Biochemist: Here are the two partners, the antibody being an Fv.
Target, replication factor A protein 3 from Rhizopus: MTDIPSGKLVLLRDLHKCRKGDTVRITGIWEVQEGFTGILSYEGIEVEVRMDYQADISLNGHLVQCIGEILEEPTFGILRINGRILRNVDMLDMELYEKVTDLVNKTLNQ
Starting design, VH then VL: VH: EVQLVQSGAEVKKPGESLNISCKASGYSFTDYYIAWVRQLPGKGLEWMGIINPEKSATRYSPSFQGQVTISADKSISTAYLQWRSLKASDSAVYYCARRPPLHWGLDLWGRGTLVTVSS VL: QSVLTQPPSVSGAPGQRVTISCAGSSSSSVGRGSRYWYQQLPGTAPKLLIYGNDKRASGVPDRFSGSKSGTSASLAITGLQAEDEADYYCQSFDFSSNAQIVFGTGTKVTVL

Backbone model:
């Protein structure tokens, strides 16, 4: 398998509904922590993202889209992602993005 | 009305058991977590532990592991904090508080249960 | 030692600005975590003021504001009023292993 799944479009507020191993596409403000780990956050919701490489330092403080997989079941709302791709998306209108995402997920019976 | 209603004040002797309750109303009990917080007289806030009522899963602060039992009965939207044998040092106000799945703040608090354990 | 340290007390005259610091260690995930702030009026339960470092909870006046830089965070109260006299607690979340809620040491605000 050479292709990575595109990942389900998920708002941070809905990420706790996903299952371990799900491939997700999520969006938030990126802040570097330590090692290859960072926090992706939006409107007070925080997700720990563990990369297997050092992320581009220029992403720190920017709106970032992450594609990755859910590391563990969020029994206490601990949101942890094994991150594969990080991409600057500063041009994204988050209010519109949220509305479109909700509409798409409602249409796809998600 | 969205609220957490705690059981009334308790006056106990050392060695007695105690079960205090926290009843939720006005929201879906199993969509949120319930945390317990102790406040010793004149002191600050101490997190004791948390329960996921949907899964009946609990997690305790290391300081409280083995000291109390946290449980919930989702059929009546109620969480509990239990002691098998109270000590005088357990005299405090105990709060239950709701934690939403979306962040780590405690956005709804009970009024507290005053527990007095006289030696 | 203490993971989230606050000054024991701060004071100000009505109309003035006070700030409350909340310092964490750079060597712990608690110190790097987002901050939450609570007001506890005398004889009452705590009330959430600020979540996610700088977002006001519903119904909280805009004279309350939060900020964070590195492992140090701050709550500011402008236009200080007599009813602001209370205890204030910061809080963080420990991502390291058990996902524990951690409260700061608490600060008493006195209105002169």
């Amino acid at each position: 398998m050479t292709d990575i799944p595109s990942g389900k479009l998920v708002l941070l507020r809905d990420l706790h509904k996903c299952r371990k191993g799900d491939t997700v596409r999520i969006t938030g403000i990126w802040e570097v922590q330590e090692g290859f780990t960072g926090i992706l956050s939006y409107e007070g919701i925080e997700v720990e993202v563990r990369m297997d490489y050092q992320a581009d330092i220029s992403l720190n403080g920017h709106l970032v889209q992450c594609i990755g997989e859910i590391l563990e079941e969020p029994t206490f709302g601990i949101l942890r992602i094994n991150g594969r791709i990080l991409r600057n998306v500063d041009m994204l209108d988050m209010e519109l993005y949220e509305k479109v995402t909700d509409l798409v997920n409602k249409t796809l019976n998600q | 009305e969205v609220q957490l209603v705690q059981s009334g004040a308790e006056v106990k002797k050392p060695g007695e058991s105690l079960n205090i309750s926290c009843k939720a109303s006005g929201y879906s009990f199993t969509d949120y977590y319930i945390a317990w917080v102790r406040q010793l007289p004149g002191k600050g806030l101490e997190w004791m532990g948390i329960i996921n009522p949907e899964k009946s899963a609990t997690r305790y602060s290391p300081s409280f592991q083995g000291q109390v039992t946290i449980s919930a009965d989702k059929s009546i939207s109620t969480a509990y904090l239990q002691w098998r044998s109270l000590k005088a040092s357990d005299s405090a106000v105990y709060y239950c508080a709701r934690r939403p799945p979306l962040h780590w703040g405690l956005d709804l608090w009970g009024r507290g249960t005053l527990v007095t354990v006289s030696s | 030692q203490s993971v989230l340290t606050q000054p024991p007390s701060v004071s100000g005259a009505p109309g003035q600005r006070v700030t409350i610091s909340c310092a964490g260690s750079s060597s712990s995930s608690v110190g790097r975590g987002s901050r939450y702030w609570y007001q506890q009026l005398p004889g009452t339960a705590p009330k959430l003021l600020i979540y996610g470092n700088d977002k006001r909870a519903s119904g909280v006046p805009d004279r309350f504001s939060g900020s964070k830089s590195g492992t140090s965070a701050s709550l500011a109260i402008t236009g200080l009023q007599a009813e602001d006299e209370a205890d204030y607690y910061c809080q963080s979340f420990d991502f390291s292993s058990n996902a524990q809620i951690v409260f700061g040491t608490g600060t008493k605000v006195t209105v002169l």
How does this design sit on its target?

Structural biologist: Everything here, poses and outcomes alike, is computed by a structure prediction model; no assay has measured any of it. H: and L: mark the antibody chains, each numbered sequentially, and target residues are called that. The heavy chain surrounds target F76, a loop phenylalanine. H:Y33, H:I50, H:N52, H:A57 and H:R59 all pack on it. The side chains of H:Y33, H:N52 and H:R99 hydrogen-bond to the backbone of target G77, T75 and F76 respectively. In CDR-H3, H:L102 reaches target R13 and I45, and H:W104 covers G77 and I78. The light chain faces an acidic strand region: L:R32 forms a salt bridge with target E34, L:S34 hydrogen-bonds to E46, L:K55 lies on E43, and L:F95 packs on E48 while its backbone bonds to R80.

Biochemist: Trial 1 pairs H:R99Y in CDR-H3 with L:S34P in CDR-L1. What happens?

Structural biologist: Computed binding goes down sharply, so the starting design remains the baseline. H:R99 had bonded to the backbone of target F76 and L:S34 to E46; neither new residue is placed confidently. Proline has no hydroxyl to replace serine's, which may contribute, but the pair can't be separated.

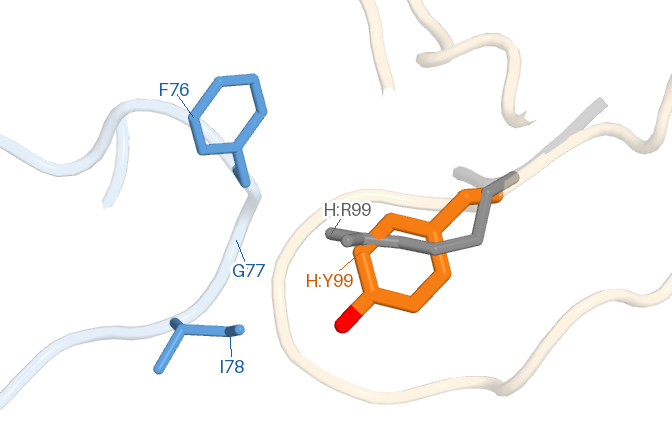
Close-up of H:R99Y, with the old side chain gray, the new one orange, and target F76, G77 and I78 blue. In every panel, a dashed line is a polar contact in that particular model; the text counts only contacts that most of the models share.

Biochemist: Trial 2 is H:A57N, in CDR-H2.

Structural biologist: This mutation is expected to reduce affinity, and the baseline stands. The alanine packs on target F76; the asparagine's position can't be trusted. A likely reason is that a bulkier, polar amide suits the space beside an aromatic ring less well than a small methyl group.

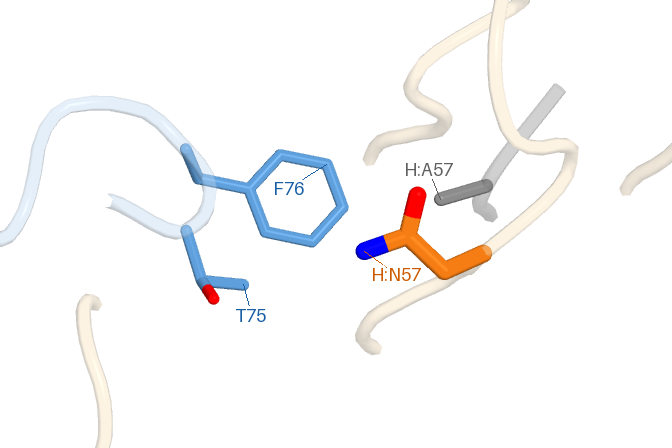
Close-up of H:A57N with target T75 and F76.

Biochemist: Trial 3 returns to CDR-H3 with H:R99E and adds L:G52S in CDR-L2.

Structural biologist: A predicted loss, so neither mutation is kept. Arginine's bond to the target F76 backbone is no longer seen, and L:G52 had only grazed target G44. Glutamate reverses the charge at H:99, a plausible cause, though L:G52S could share the blame.

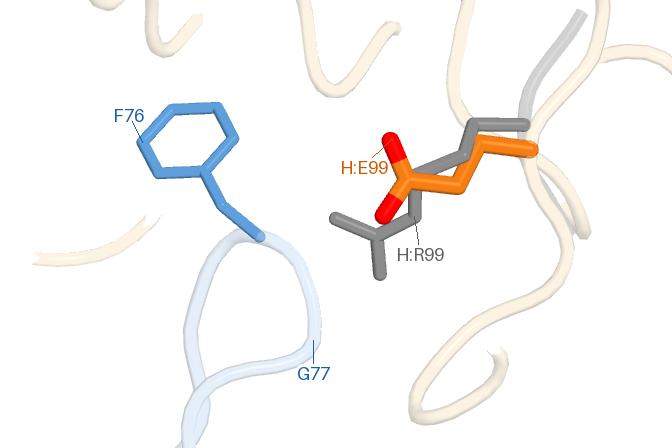
Close-up of H:R99E with target F76 and G77.

Biochemist: Trial 4 changes two CDR-L1 residues, L:R32E + L:Y36F.

Structural biologist: Computed binding goes down by a large margin; the baseline is unchanged. L:R32 packs on target Q33 and pairs with the negative charge of E34, while L:Y36 lightly touches G44 and E46. With glutamate at L:32, like charges would probably repel, but the share owed to L:Y36F is unknown.

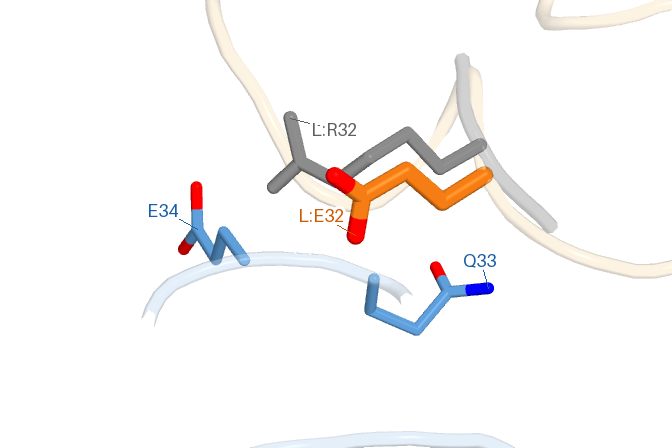
Close-up of L:R32E, laid onto the earlier design's pose, with target Q33 and E34.

Biochemist: Trial 5 is H:P101S, in CDR-H3.

Structural biologist: Predicted affinity stays about level, and the baseline is retained. The proline makes no steady target contact, and the serine only brushes G77 and I78. Nearby, H:L102 gains a backbone bond to target E46 but leaves R13; L:Y36 gains a bond to E46, and L:F95 swaps its backbone bond to R80 for packing on Q33. These gains and losses may roughly cancel.

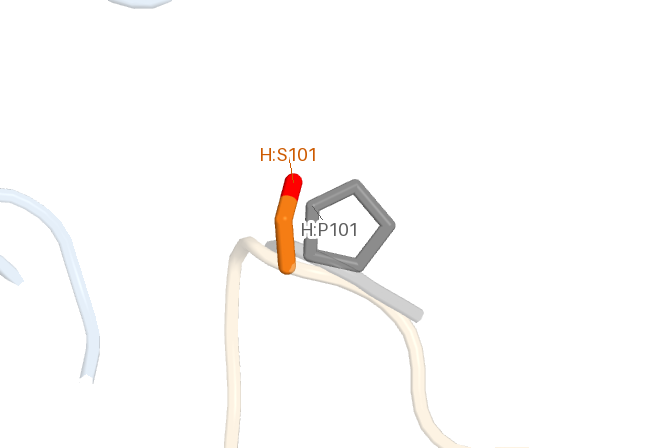
Close-up of H:P101S, with the old binder laid onto the new pose and no target residue close enough to be drawn.

Biochemist: Trial 6 is H:N52T, in CDR-H2.

Structural biologist: Another predicted loss, leaving the baseline as it was. The asparagine bonds to the target T75 backbone and packs on F76. The threonine has no dependable placement, so the contacts don't tell us why it fares worse.

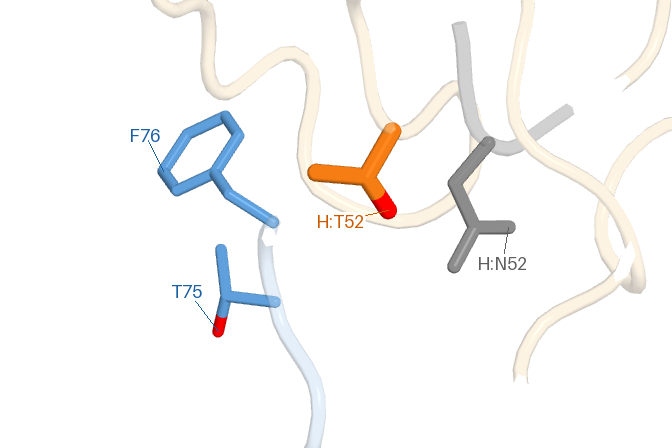
Close-up of H:N52T with target T75 and F76.

Biochemist: Trial 7 is H:T58P, also in CDR-H2.

Structural biologist: The mutation is expected to reduce affinity greatly, and it is dropped. That is striking, because H:T58 makes only slight contact with target F76. Proline restricts the backbone, so it may disturb the loop that holds the neighboring F76 contacts; the uncertain new pose can't confirm this.

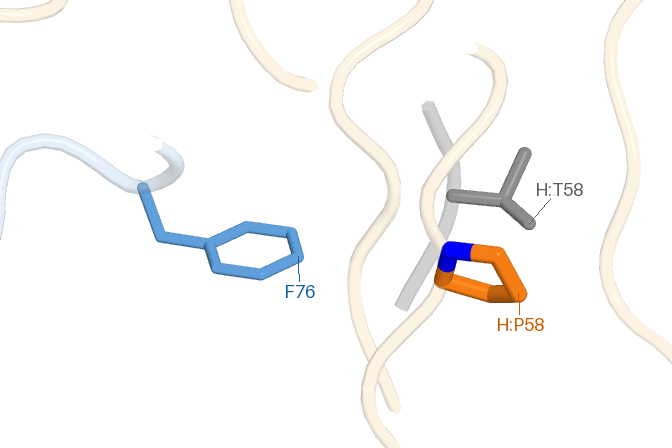
Close-up of H:T58P with target F76.

Biochemist: Trial 8 is L:A99H, in CDR-L3.

Structural biologist: Computed binding barely moves, and the baseline stays. The alanine grazes target I78, and the histidine finds no lasting partner. L:F95 loses its backbone bond to target R80, apparently at little cost.

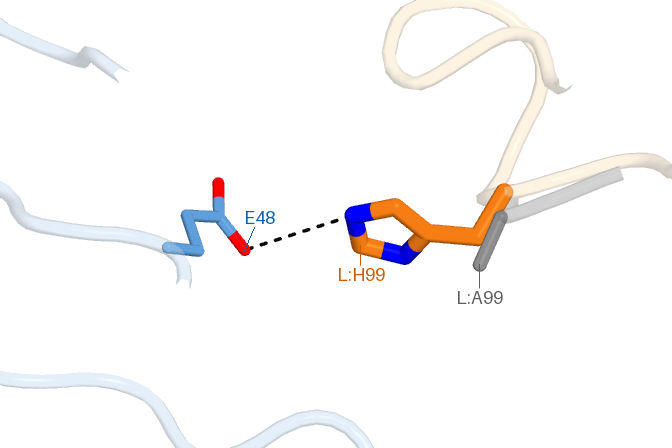
Close-up of L:A99H, with the old binder laid onto the new pose and target E48 drawn.

Biochemist: Trial 9 makes a CDR-H2 pair, H:N52E + H:A57Y.

Structural biologist: A large predicted loss; the baseline holds. Both original residues pack on target F76, and H:N52 also bonds to the T75 backbone. Neither replacement has a reliable pose. Tyrosine's bulk may crowd the F76 site, but the effects of the two mutations can't be told apart.

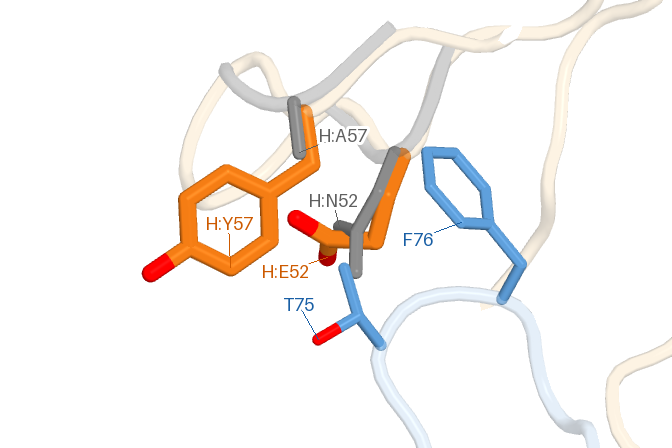
Close-up of H:N52E + H:A57Y, laid onto the earlier design's pose, with target T75 and F76.

Biochemist: Trial 10 is H:W104F, in CDR-H3.

Structural biologist: Computed binding goes up strongly, and H:F104 joins the baseline. Oddly, its own contacts become lighter: the tryptophan packs on target G77 and I78, whereas the phenylalanine just touches those two and E46. Meanwhile L:S34 now packs on E46 and bonds to it through its backbone. The smaller ring may let the light chain settle closer there.

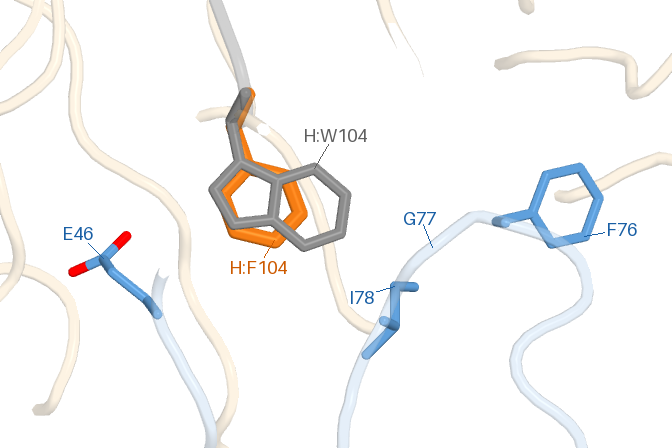
Close-up of H:W104F with target E46, F76, G77 and I78.

Biochemist: Trial 11 builds on that with H:N52V in CDR-H2 and L:S28R in CDR-L1.

Structural biologist: No real change in predicted affinity, so neither is adopted. The valine gives up the bond to the target T75 backbone but still packs on F76. L:R28 makes only light contact with Q33 and E34, and H:F104 now packs on E46. Retained packing on F76 may offset the lost bond, though L:S28R could be masking a cost.

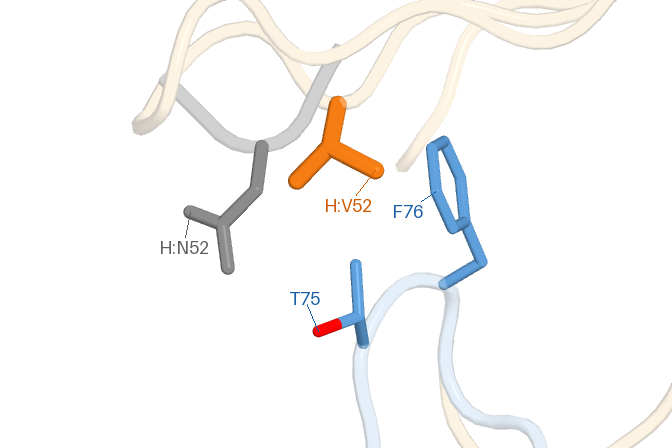
Close-up of H:N52V with target T75 and F76.

Biochemist: Trial 12 is L:Y36L + L:K55R, in CDR-L1 and CDR-L2.

Structural biologist: The pair is expected to reduce affinity heavily, and the baseline keeps both original residues. L:R55 still packs on target E43, as the lysine did. L:L36 loses the tyrosine's light touches on G44 and E46, and L:S34 loses its contacts with E46. Leucine lacks both the aromatic ring and the hydroxyl, which makes L:Y36L the likelier culprit, not a proven one.

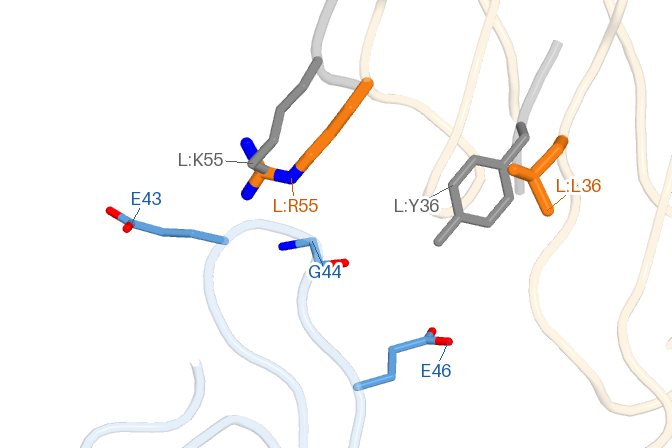
Close-up of L:Y36L + L:K55R with target E43, G44 and E46.

Biochemist: Trial 13 is H:Y33W, in CDR-H1.

Structural biologist: Computed binding goes down a long way; H:Y33 stays in the baseline. Locally the tryptophan looks well engaged: it packs on target T75, F76 and G77 and bonds to the T75 backbone instead of G77's. Across the interface, however, L:S34 and L:F95 lose packing on E46, and L:F93 leaves I78. The larger side chain may shift the antibody enough to loosen the light chain.

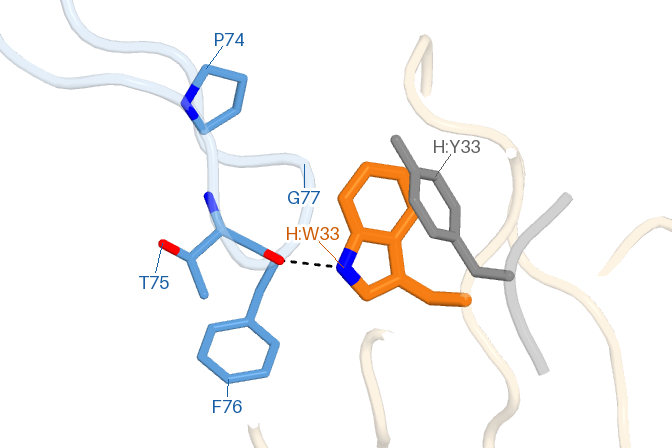
Close-up of H:Y33W with target P74, T75, F76 and G77.

Biochemist: Trial 14 joins H:P101E in CDR-H3 with L:F95W in CDR-L3.

Structural biologist: A clear predicted gain, and both mutations enter the baseline. H:E101 now packs on target H16, where the proline had merely brushed G77. L:W95 keeps the phenylalanine's packing on I39, E46, E48 and I78 and its backbone bond to R80, then adds packing on V47 and R80 and a side-chain bond to E46. Tryptophan's larger, NH-bearing ring fits that picture, but the two contributions remain unseparated.

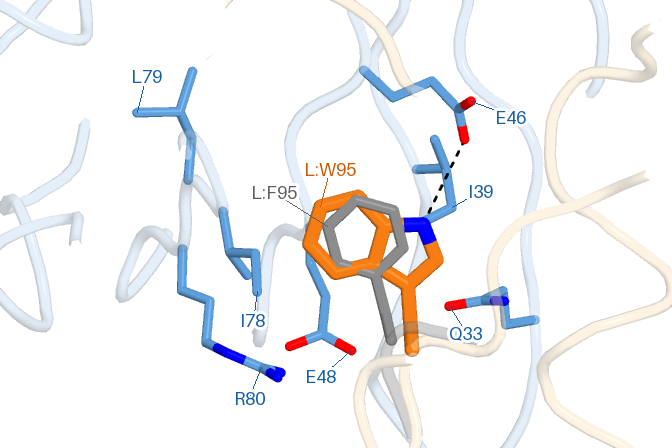
Close-up of L:F95W with target Q33, I39, E46, E48, I78, L79 and R80.

Biochemist: So which design finishes best?

Structural biologist: The one carrying H:W104F, H:P101E and L:F95W, with a large predicted gain over the start and a moderately confident interface.
Final design, VH then VL: VH: EVQLVQSGAEVKKPGESLNISCKASGYSFTDYYIAWVRQLPGKGLEWMGIINPEKSATRYSPSFQGQVTISADKSISTAYLQWRSLKASDSAVYYCARRPELHFGLDLWGRGTLVTVSS VL: QSVLTQPPSVSGAPGQRVTISCAGSSSSSVGRGSRYWYQQLPGTAPKLLIYGNDKRASGVPDRFSGSKSGTSASLAITGLQAEDEADYYCQSFDWSSNAQIVFGTGTKVTVL

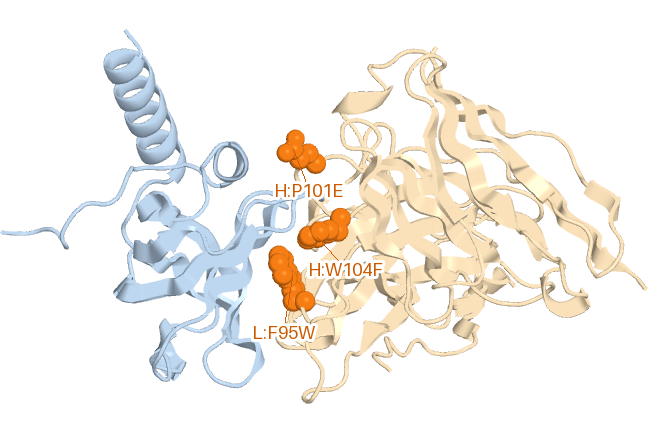
The whole final complex, with the target pale blue, the binder pale orange, and the side chains that differ from the start shown as orange spheres.

Biochemist: What does this target want from a binder?

Structural biologist: The predictions favor a snug heavy-chain pocket around target F76: tyrosine rather than tryptophan at H:33, a small alanine at H:57, and no proline at H:58. At H:52, asparagine is the safe choice; valine looks tolerable in the one pairing tried, while threonine does not. Arginine at H:99 is favored, though both replacements came with a partner mutation.

At H:104, phenylalanine over tryptophan is the best-supported improvement, since it was tested alone. For the acidic strands, the predictions favor a positive charge at L:32 facing target E34 and at L:55 near E43, with serine at L:34 and tyrosine at L:36; the evidence at these light-chain positions comes only from paired mutations. A broad aromatic at L:95 and glutamate at H:101 near H16 look promising together. What to avoid is added bulk around F76 and negative charge facing E34.